# Minibinder variants against RlpA

The target is the endolytic peptidoglycan transglycosylase RlpA.

Target sequence: MLNIRRITFTAATIAACSIIAPLQANAANGCGGASWYALSSKTASGERMNAANLTAAHRSLRFGTKVKVTNARNGKAVVVRINDRGPFIKGRVLDLSKAAAKNIGMISSGTAKVCYEIVKAD

Starting binder sequence: LKKMSLEELEKMSLQELLVVILSLLAGEEYSIEWFKSEDEVIKEIVRVYEEYKNYFLRAMEWFVLNLKKDPSLFDKEGYIIFIEYLFEKQ

Folding the sequences together gives this model.
Amino acid sequence: MLNIRRITFTAATIAACSIIAPLQANAANGCGGASWYALSSKTASGERMNAANLTAAHRSLRFGTKVKVTNARNGKAVVVRINDRGPFIKGRVLDLSKAAAKNIGMISSGTAKVCYEIVKAD
Amino acid sequence: LKKMSLEELEKMSLQELLVVILSLLAGEEYSIEWFKSEDEVIKEIVRVYEEYKNYFLRAMEWFVLNLKKDPSLFDKEGYIIFIEYLFEKQ
Repeated sequence: MLNIRRITFTAATIAACSIIAPLQANAANGCGGASWYALSSKTASGERMNAANLTAAHRSLRFGTKVKVTNARNGKAVVVRINDRGPFIKGRVLDLSKAAAKNIGMISSGTAKVCYEIVKAD
Repeated sequence: LKKMSLEELEKMSLQELLVVILSLLAGEEYSIEWFKSEDEVIKEIVRVYEEYKNYFLRAMEWFVLNLKKDPSLFDKEGYIIFIEYLFEKQ
């Protein structure tokens, strides 16, 4: 009497279990809204904002921290360096430079849902 | 202005937090009694920004422009985190 197929029917979906994508799910340090801007104002780190650099603002990450930012809609990612503070809006986690926003295809939308993870420098 | 603790800031109303923000951005002390509403405080914040914008850092400029556009984008936590940032930049 071996009706174990009910327990193992989930095994037939093991390739579909990758839909949870455990590697991606474990990697995010945060998710939320992002926007971008192109102003040349001075940043909180003392650098002048340069729209062509791959940089971002974060509420609390140390300046110089590198994060991989993934646009949840299209899966595109970019590595940015934190050089500024903010955003201060509910549900927003990053403000991106124009170049960073372009790399993940969010220029026309102006905003995107993103997830980010801290990336160690080798 | 004198740095405030998180505990002190948490007890403040939204209008009081906006007056703290205004005082830090303007570099001078404002009294809550001078304003009848949050909207009046916001208008003064915008006026200070427009007058002194060359001295505003990106995060300050971004905050004021979004506050002008739609104050409901912010909550108490957002105001407090911005106040802590302003104290750091002094």

All structures and binding outcomes here are computed predictions, and none has been measured.

## 1. L57D

Binder Leu57, in the loop before helix 4, rests against target Lys42. With L57D, predicted binding is essentially unchanged, and the starting design remains the parent.

Asp57 only grazes target Lys42, Thr43 and Ala44. Binder Ala59 gains contact with target Arg85, while binder Tyr85 leaves target Phe88 and binder Lys89 loses its hydrogen bond to the target's Ala44 backbone. A favorable charge near the target lysine may offset these losses.

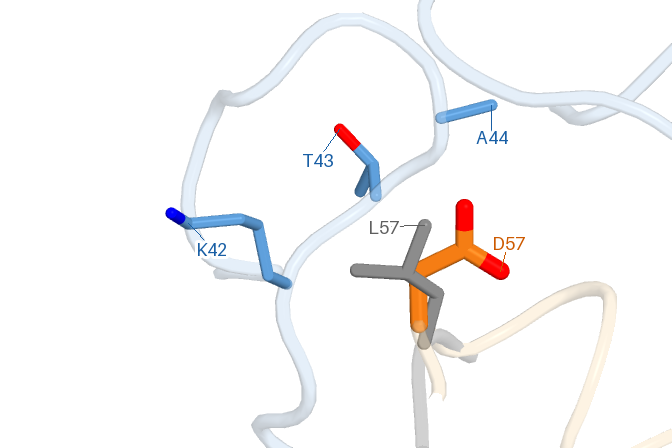
L57D, with the old side chain in gray, the new one in orange, and target Lys42, Thr43 and Ala44 in blue. Each close-up shows one of several predicted models, with close polar atoms joined by dashes; a bond that most other predictions lack is treated as absent in the text.

## 2. W62E

On helix 4, binder Trp62 lies against target Pro87, Phe88, Ile89 and Asp95, and hydrogen-bonds to that aspartate. W62E outperforms the parent in silico by a wide margin and is carried forward.

The new contacts do not explain the gain: Glu62 gives up the packing and puts a negative charge near target Asp95. One possibility is that the bulky indole keeps the rest of the binder from seating well.

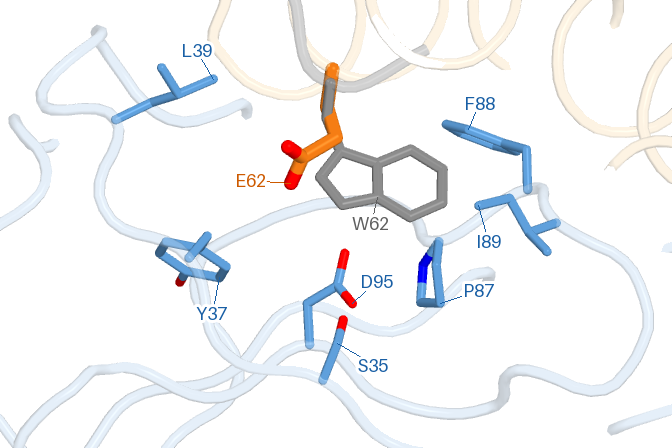
W62E amid target residues including Pro87, Phe88, Ile89 and Asp95.

## 3. A59L

A59L enlarges a helix 4 residue that touches target Arg85 in the new parent. The design is a far poorer predicted binder, so Ala59 stays.

Leu59 reaches both Arg85 and Phe88 of the target, but the binder shifts position. There is probably too little room against this target loop for leucine to fit without disturbing the surrounding interface.

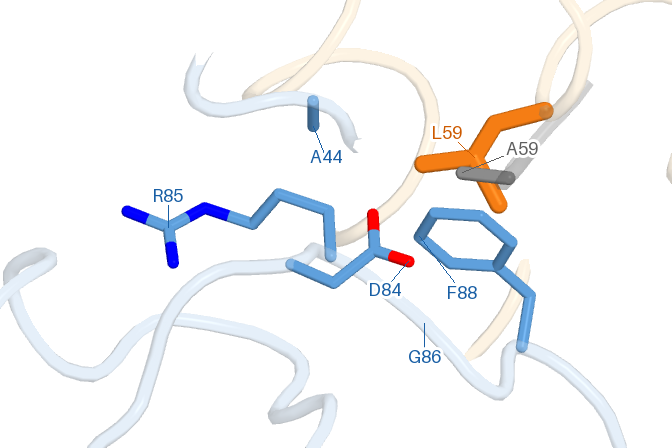
A59L beside target Ala44, Asp84, Arg85, Gly86 and Phe88.

## 4. D75K

Binder Asp75, in the loop between helices 4 and 5, sits against target Lys90. D75K is predicted to weaken binding greatly and is dropped.

The variant has no reliable placement on the target, so its contacts cannot be read. The likely cause is the charge reversal, which turns attraction to target Lys90 into repulsion.

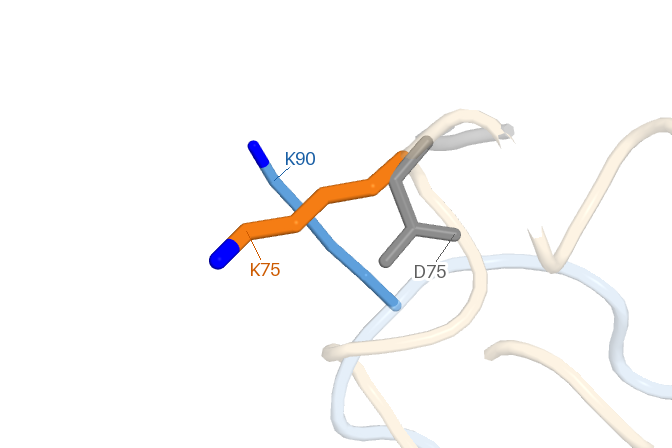
D75K laid onto the parent's pose, next to target Lys90.

## 5. E77Y

Binder Glu77, on helix 5, makes only glancing contact with target Arg59. E77Y ranks far worse than the parent, which keeps its glutamate.

No dependable complex is predicted, and so slight an original contact does not explain the size of the loss. The acid may attract the target arginine at a distance, or the aromatic ring may be hard to accommodate.

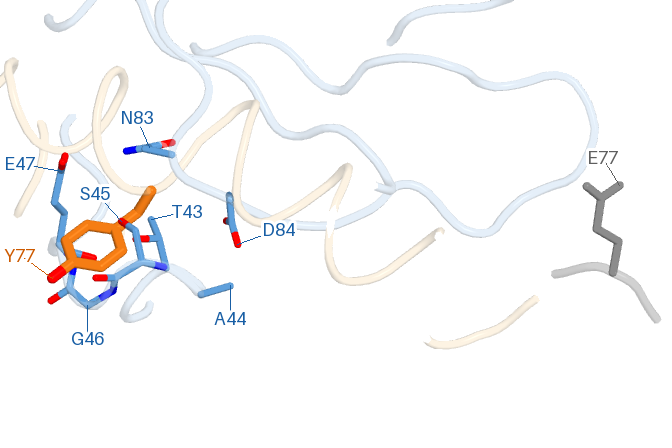
E77Y overlaid on the parent's pose, with target Thr43 through Glu47, Asn83 and Asp84.

## 6. S72E

Binder loop residue Ser72 hydrogen-bonds through its backbone to target Lys90. S72E ranks about level with the parent and is not retained.

Glu72 makes the same bond. Because the main chain supplies it, the side chain probably matters little, and the added acid brings no evident benefit.

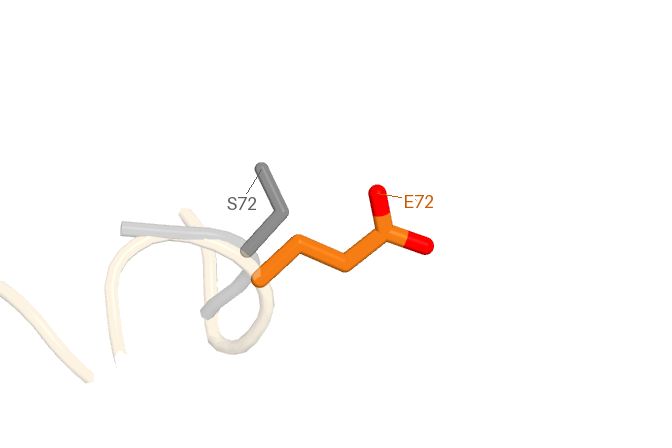
S72E, with no target residue close enough to be drawn.

## 7. R58E

Binder Arg58, on helix 4, forms salt bridges with target Asp84 and Asp95 and lies against target Tyr37 and Ser41. It also hydrogen-bonds to the target's Arg85 backbone and pairs main chain to main chain with target Lys42. R58E underperforms severely in silico, and the arginine is kept.

The binder can no longer be placed with confidence. Glutamate would face two target carboxylates with a like charge and could not donate the guanidinium group's hydrogen bonds, which likely removes a central anchor.

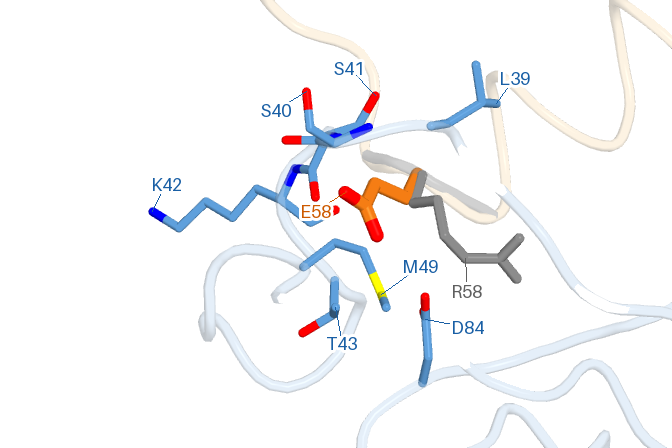
R58E superimposed on the parent's pose, with target residues including Ser41, Lys42 and Asp84.

## 8. N66E

Further along helix 4, binder Asn66 contacts target Ile89. N66E leaves predicted binding much as it is, and the parent stands.

The binder shifts, and Glu66 only brushes target Ile89 and Arg92. Weak attraction to that arginine might compensate for the looser packing, although no salt bridge forms.

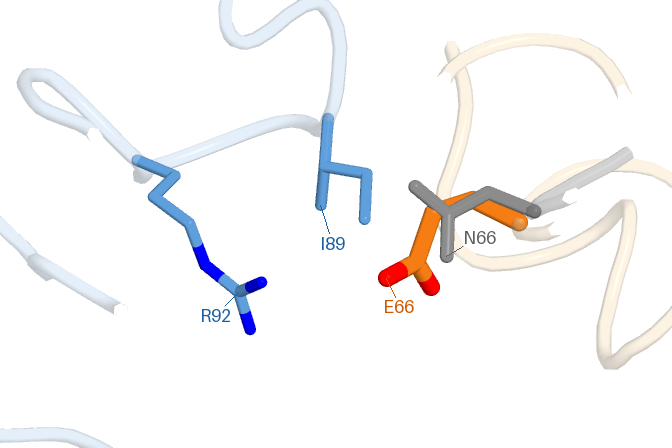
N66E near target Ile89 and Arg92.

## 9. D75G

D75G removes the binder loop side chain that meets target Lys90. Predicted binding is weaker, so the change is set aside.

Gly75 hardly reaches the lysine, the binder moves, and its Tyr85 loses contact with target Ala44. Together with D75K, this suggests that the aspartate is useful in itself, probably through its charge. Glycine may also make the loop too flexible.

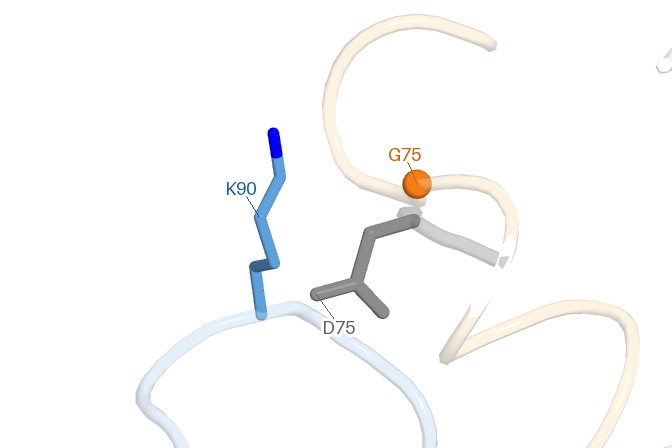
D75G beside target Lys90.

## 10. E61Y

Binder Glu61, on helix 4, has no consistent target contact in the parent. E61Y performs comparably in silico and is not adopted.

Tyr61 lies against target Ser41 and hydrogen-bonds to it. Such a bond may be worth little if it merely replaces one that the serine makes with water.

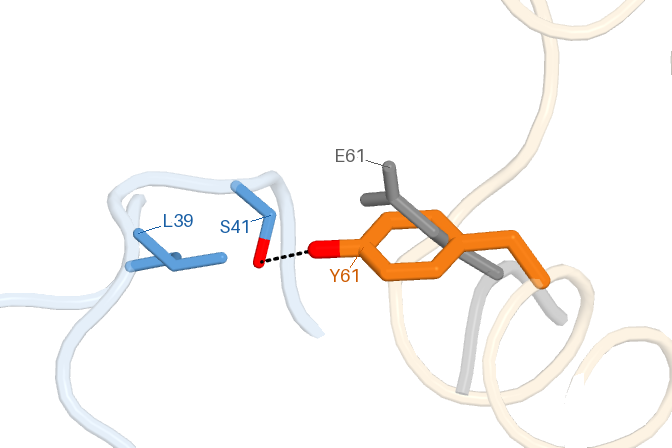
E61Y with target Leu39 and Ser41.

## 11. E62Q

E62Q neutralizes the helix 4 glutamate that sits close to the like charge of target Asp95. The design ranks about the same as the parent, and Glu62 remains.

Gln62 trades the apparent repulsion for a hydrogen bond to target Asp95. Since acid and amide fare alike, the gain from W62E more likely comes from removing tryptophan than from adding a charge.

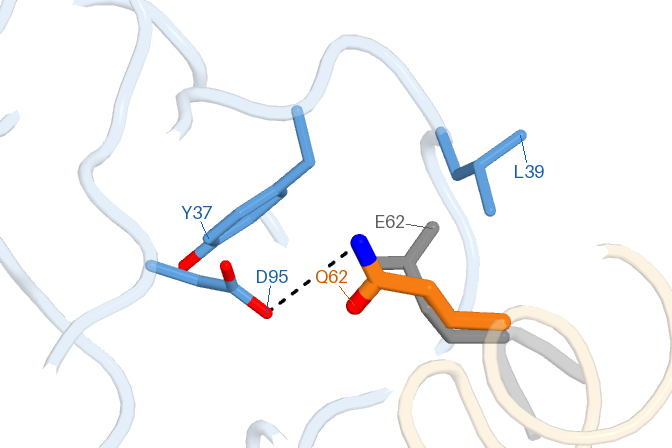
E62Q with target Tyr37, Leu39 and Asp95.

## 12. I81Y

Binder Ile81, on helix 5, presses against target Arg59 and Phe88. I81Y is neither a better nor a poorer predicted binder, so the parent is unchanged.

Tyr81 touches the same two residues, with the binder somewhat repositioned. The interface seems to absorb the larger ring by moving, without profiting from it.

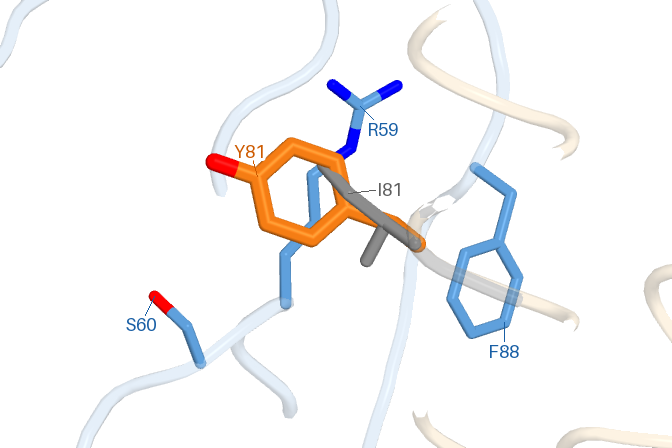
I81Y with the parent laid onto the new pose, near target Arg59, Ser60 and Phe88.

## 13. F74I

Binder Phe74, in the loop between helices 4 and 5, nestles against target Phe88 and Ile89. F74I is predicted to weaken binding and is discarded.

Ile74 only skims target Phe88 and Lys90. The binder shifts, and its Tyr85 also loses contact with target Phe88. Hydrophobicity alone appears insufficient: the shorter, branched side chain probably lacks the reach and flat face that suit this target loop.

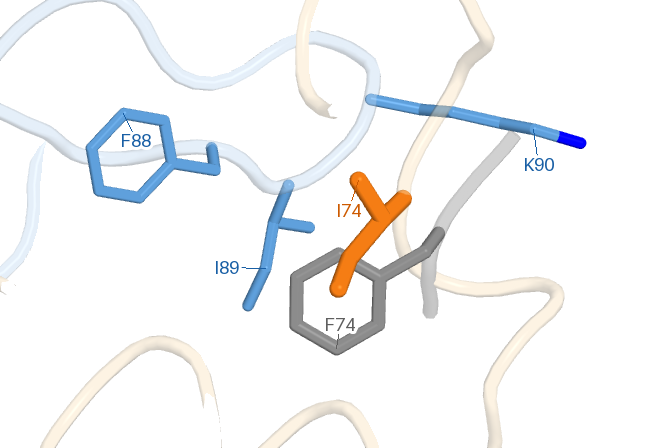
F74I beside target Phe88, Ile89 and Lys90.

## 14. L57D

L57D now enters a parent carrying W62E, where binder loop residue Leu57 still rests on target Lys42. The design is a better predicted binder and becomes the parent.

Asp57 makes only marginal contact with target Lys42 and Ala44, and binder Tyr85 comes away from target Phe88, so the contacts offer no clear explanation. Longer-range attraction to the lysine may help. The same change is neutral in design 1, which suggests that its benefit depends on the residue at binder position 62.

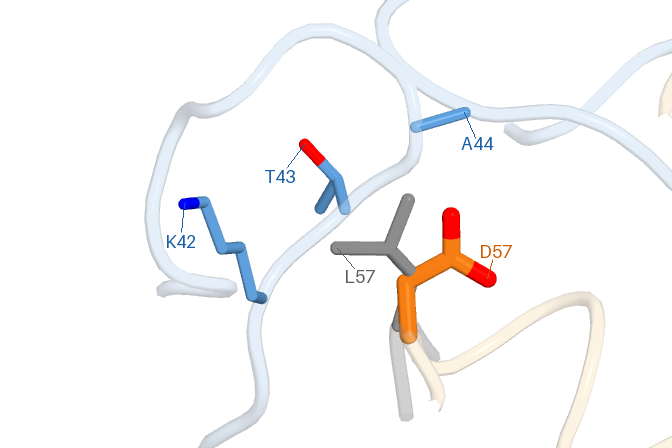
L57D with target Lys42, Thr43 and Ala44.

## 15. Y85M

In this parent, binder Tyr85 on helix 5 contacts target Ala44 and Arg85. Y85M makes no appreciable difference to predicted binding, and tyrosine is retained.

Met85 keeps target Arg85 and exchanges Ala44 for Phe88. A flexible nonpolar side chain can apparently supply packing of similar value to the ring's.

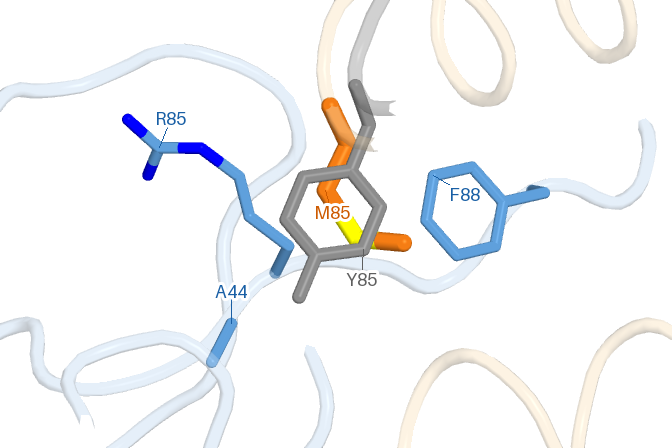
Y85M among target Ala44, Arg85 and Phe88.

## 16. I81A

I81A shortens the helix 5 side chain that meets target Arg59 and Phe88. Predicted binding is much stronger, and this design takes over as the parent.

Ala81 still touches both residues. Binder Tyr85 regains target Phe88 and binder Glu88 forms a salt bridge with target Arg85, while binder Ala59 loses contact with target Phe88. A methyl group plausibly lets helix 5 settle in a way that neither isoleucine nor tyrosine allows. Alanine's preference for helices may also contribute.

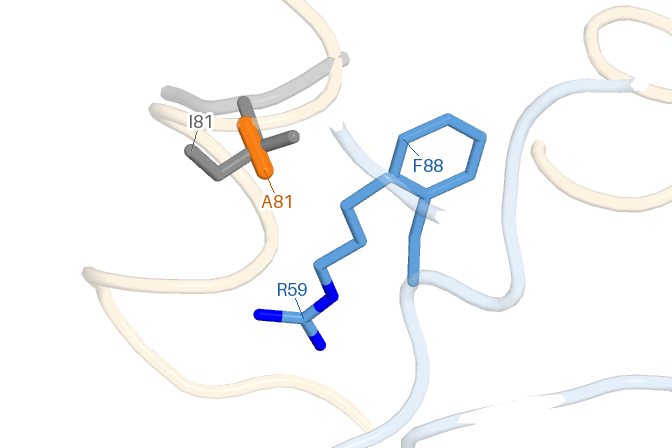
I81A next to target Arg59 and Phe88.

## 17. N66E

N66E returns in a parent that now includes L57D and I81A, with binder Asn66 on helix 4 still touching target Ile89. The design ranks worse, and the asparagine stays.

Glu66 keeps the Ile89 contact, and binder Arg58 gains a hydrogen bond to target Tyr37, so the contacts do not account for the decline. Given the neutral result in design 8, this parent may be less able to accommodate a longer, charged side chain here.

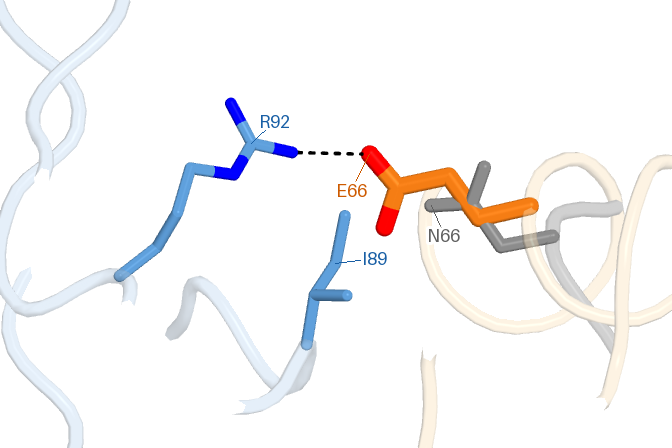
N66E alongside target Ile89 and Arg92.

## What the target wants from a binder

The best design overall is design 16, L57D/W62E/I81A. It ranks far better than the start, and its interface is predicted with confidence.

Final binder sequence: LKKMSLEELEKMSLQELLVVILSLLAGEEYSIEWFKSEDEVIKEIVRVYEEYKNYFDRAMEEFVLNLKKDPSLFDKEGYIAFIEYLFEKQ

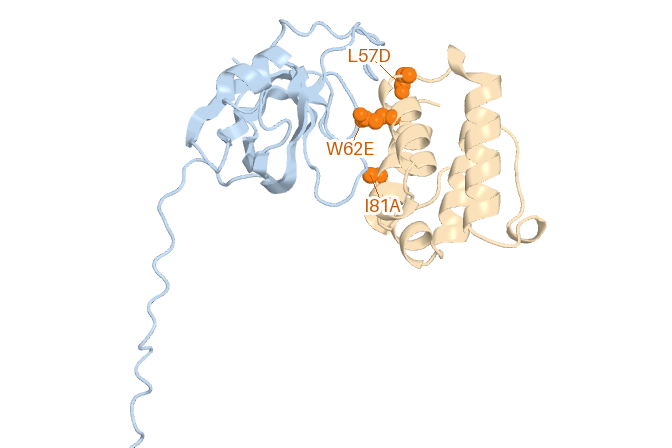
The final complex, with the target in pale blue, the binder in pale orange and the side chains changed by L57D/W62E/I81A as orange spheres.

The predictions favor an arginine at binder position 58, bridging target Asp84 and Asp95. They also favor nonpolar cover for the target's Phe88 and Ile89 loop. Binder Phe74 serves better there than isoleucine, and position 85 accepts tyrosine or methionine. Binder Phe63, Leu73 and Phe82 add to this packing, though none is varied.

At target Lys90, the predictions favor aspartate at binder position 75, alongside backbone hydrogen bonds from positions 72 and 73. Elsewhere on the binder, they prefer glutamate to tyrosine at 77 and, once W62E is present, aspartate to leucine at 57. Smaller side chains do well at several contact points: alanine at 59 and 81, and glutamate or glutamine in place of tryptophan at 62.

The binder changes to avoid, by these predictions, are charge reversal at 58 or 75, glycine at 75, bulk at 59, 62 or 81, and glutamate at 66 in the final background. Extra contacts alone, such as the hydrogen bonds from binder Tyr61 or Gln62, do not ensure stronger predicted binding.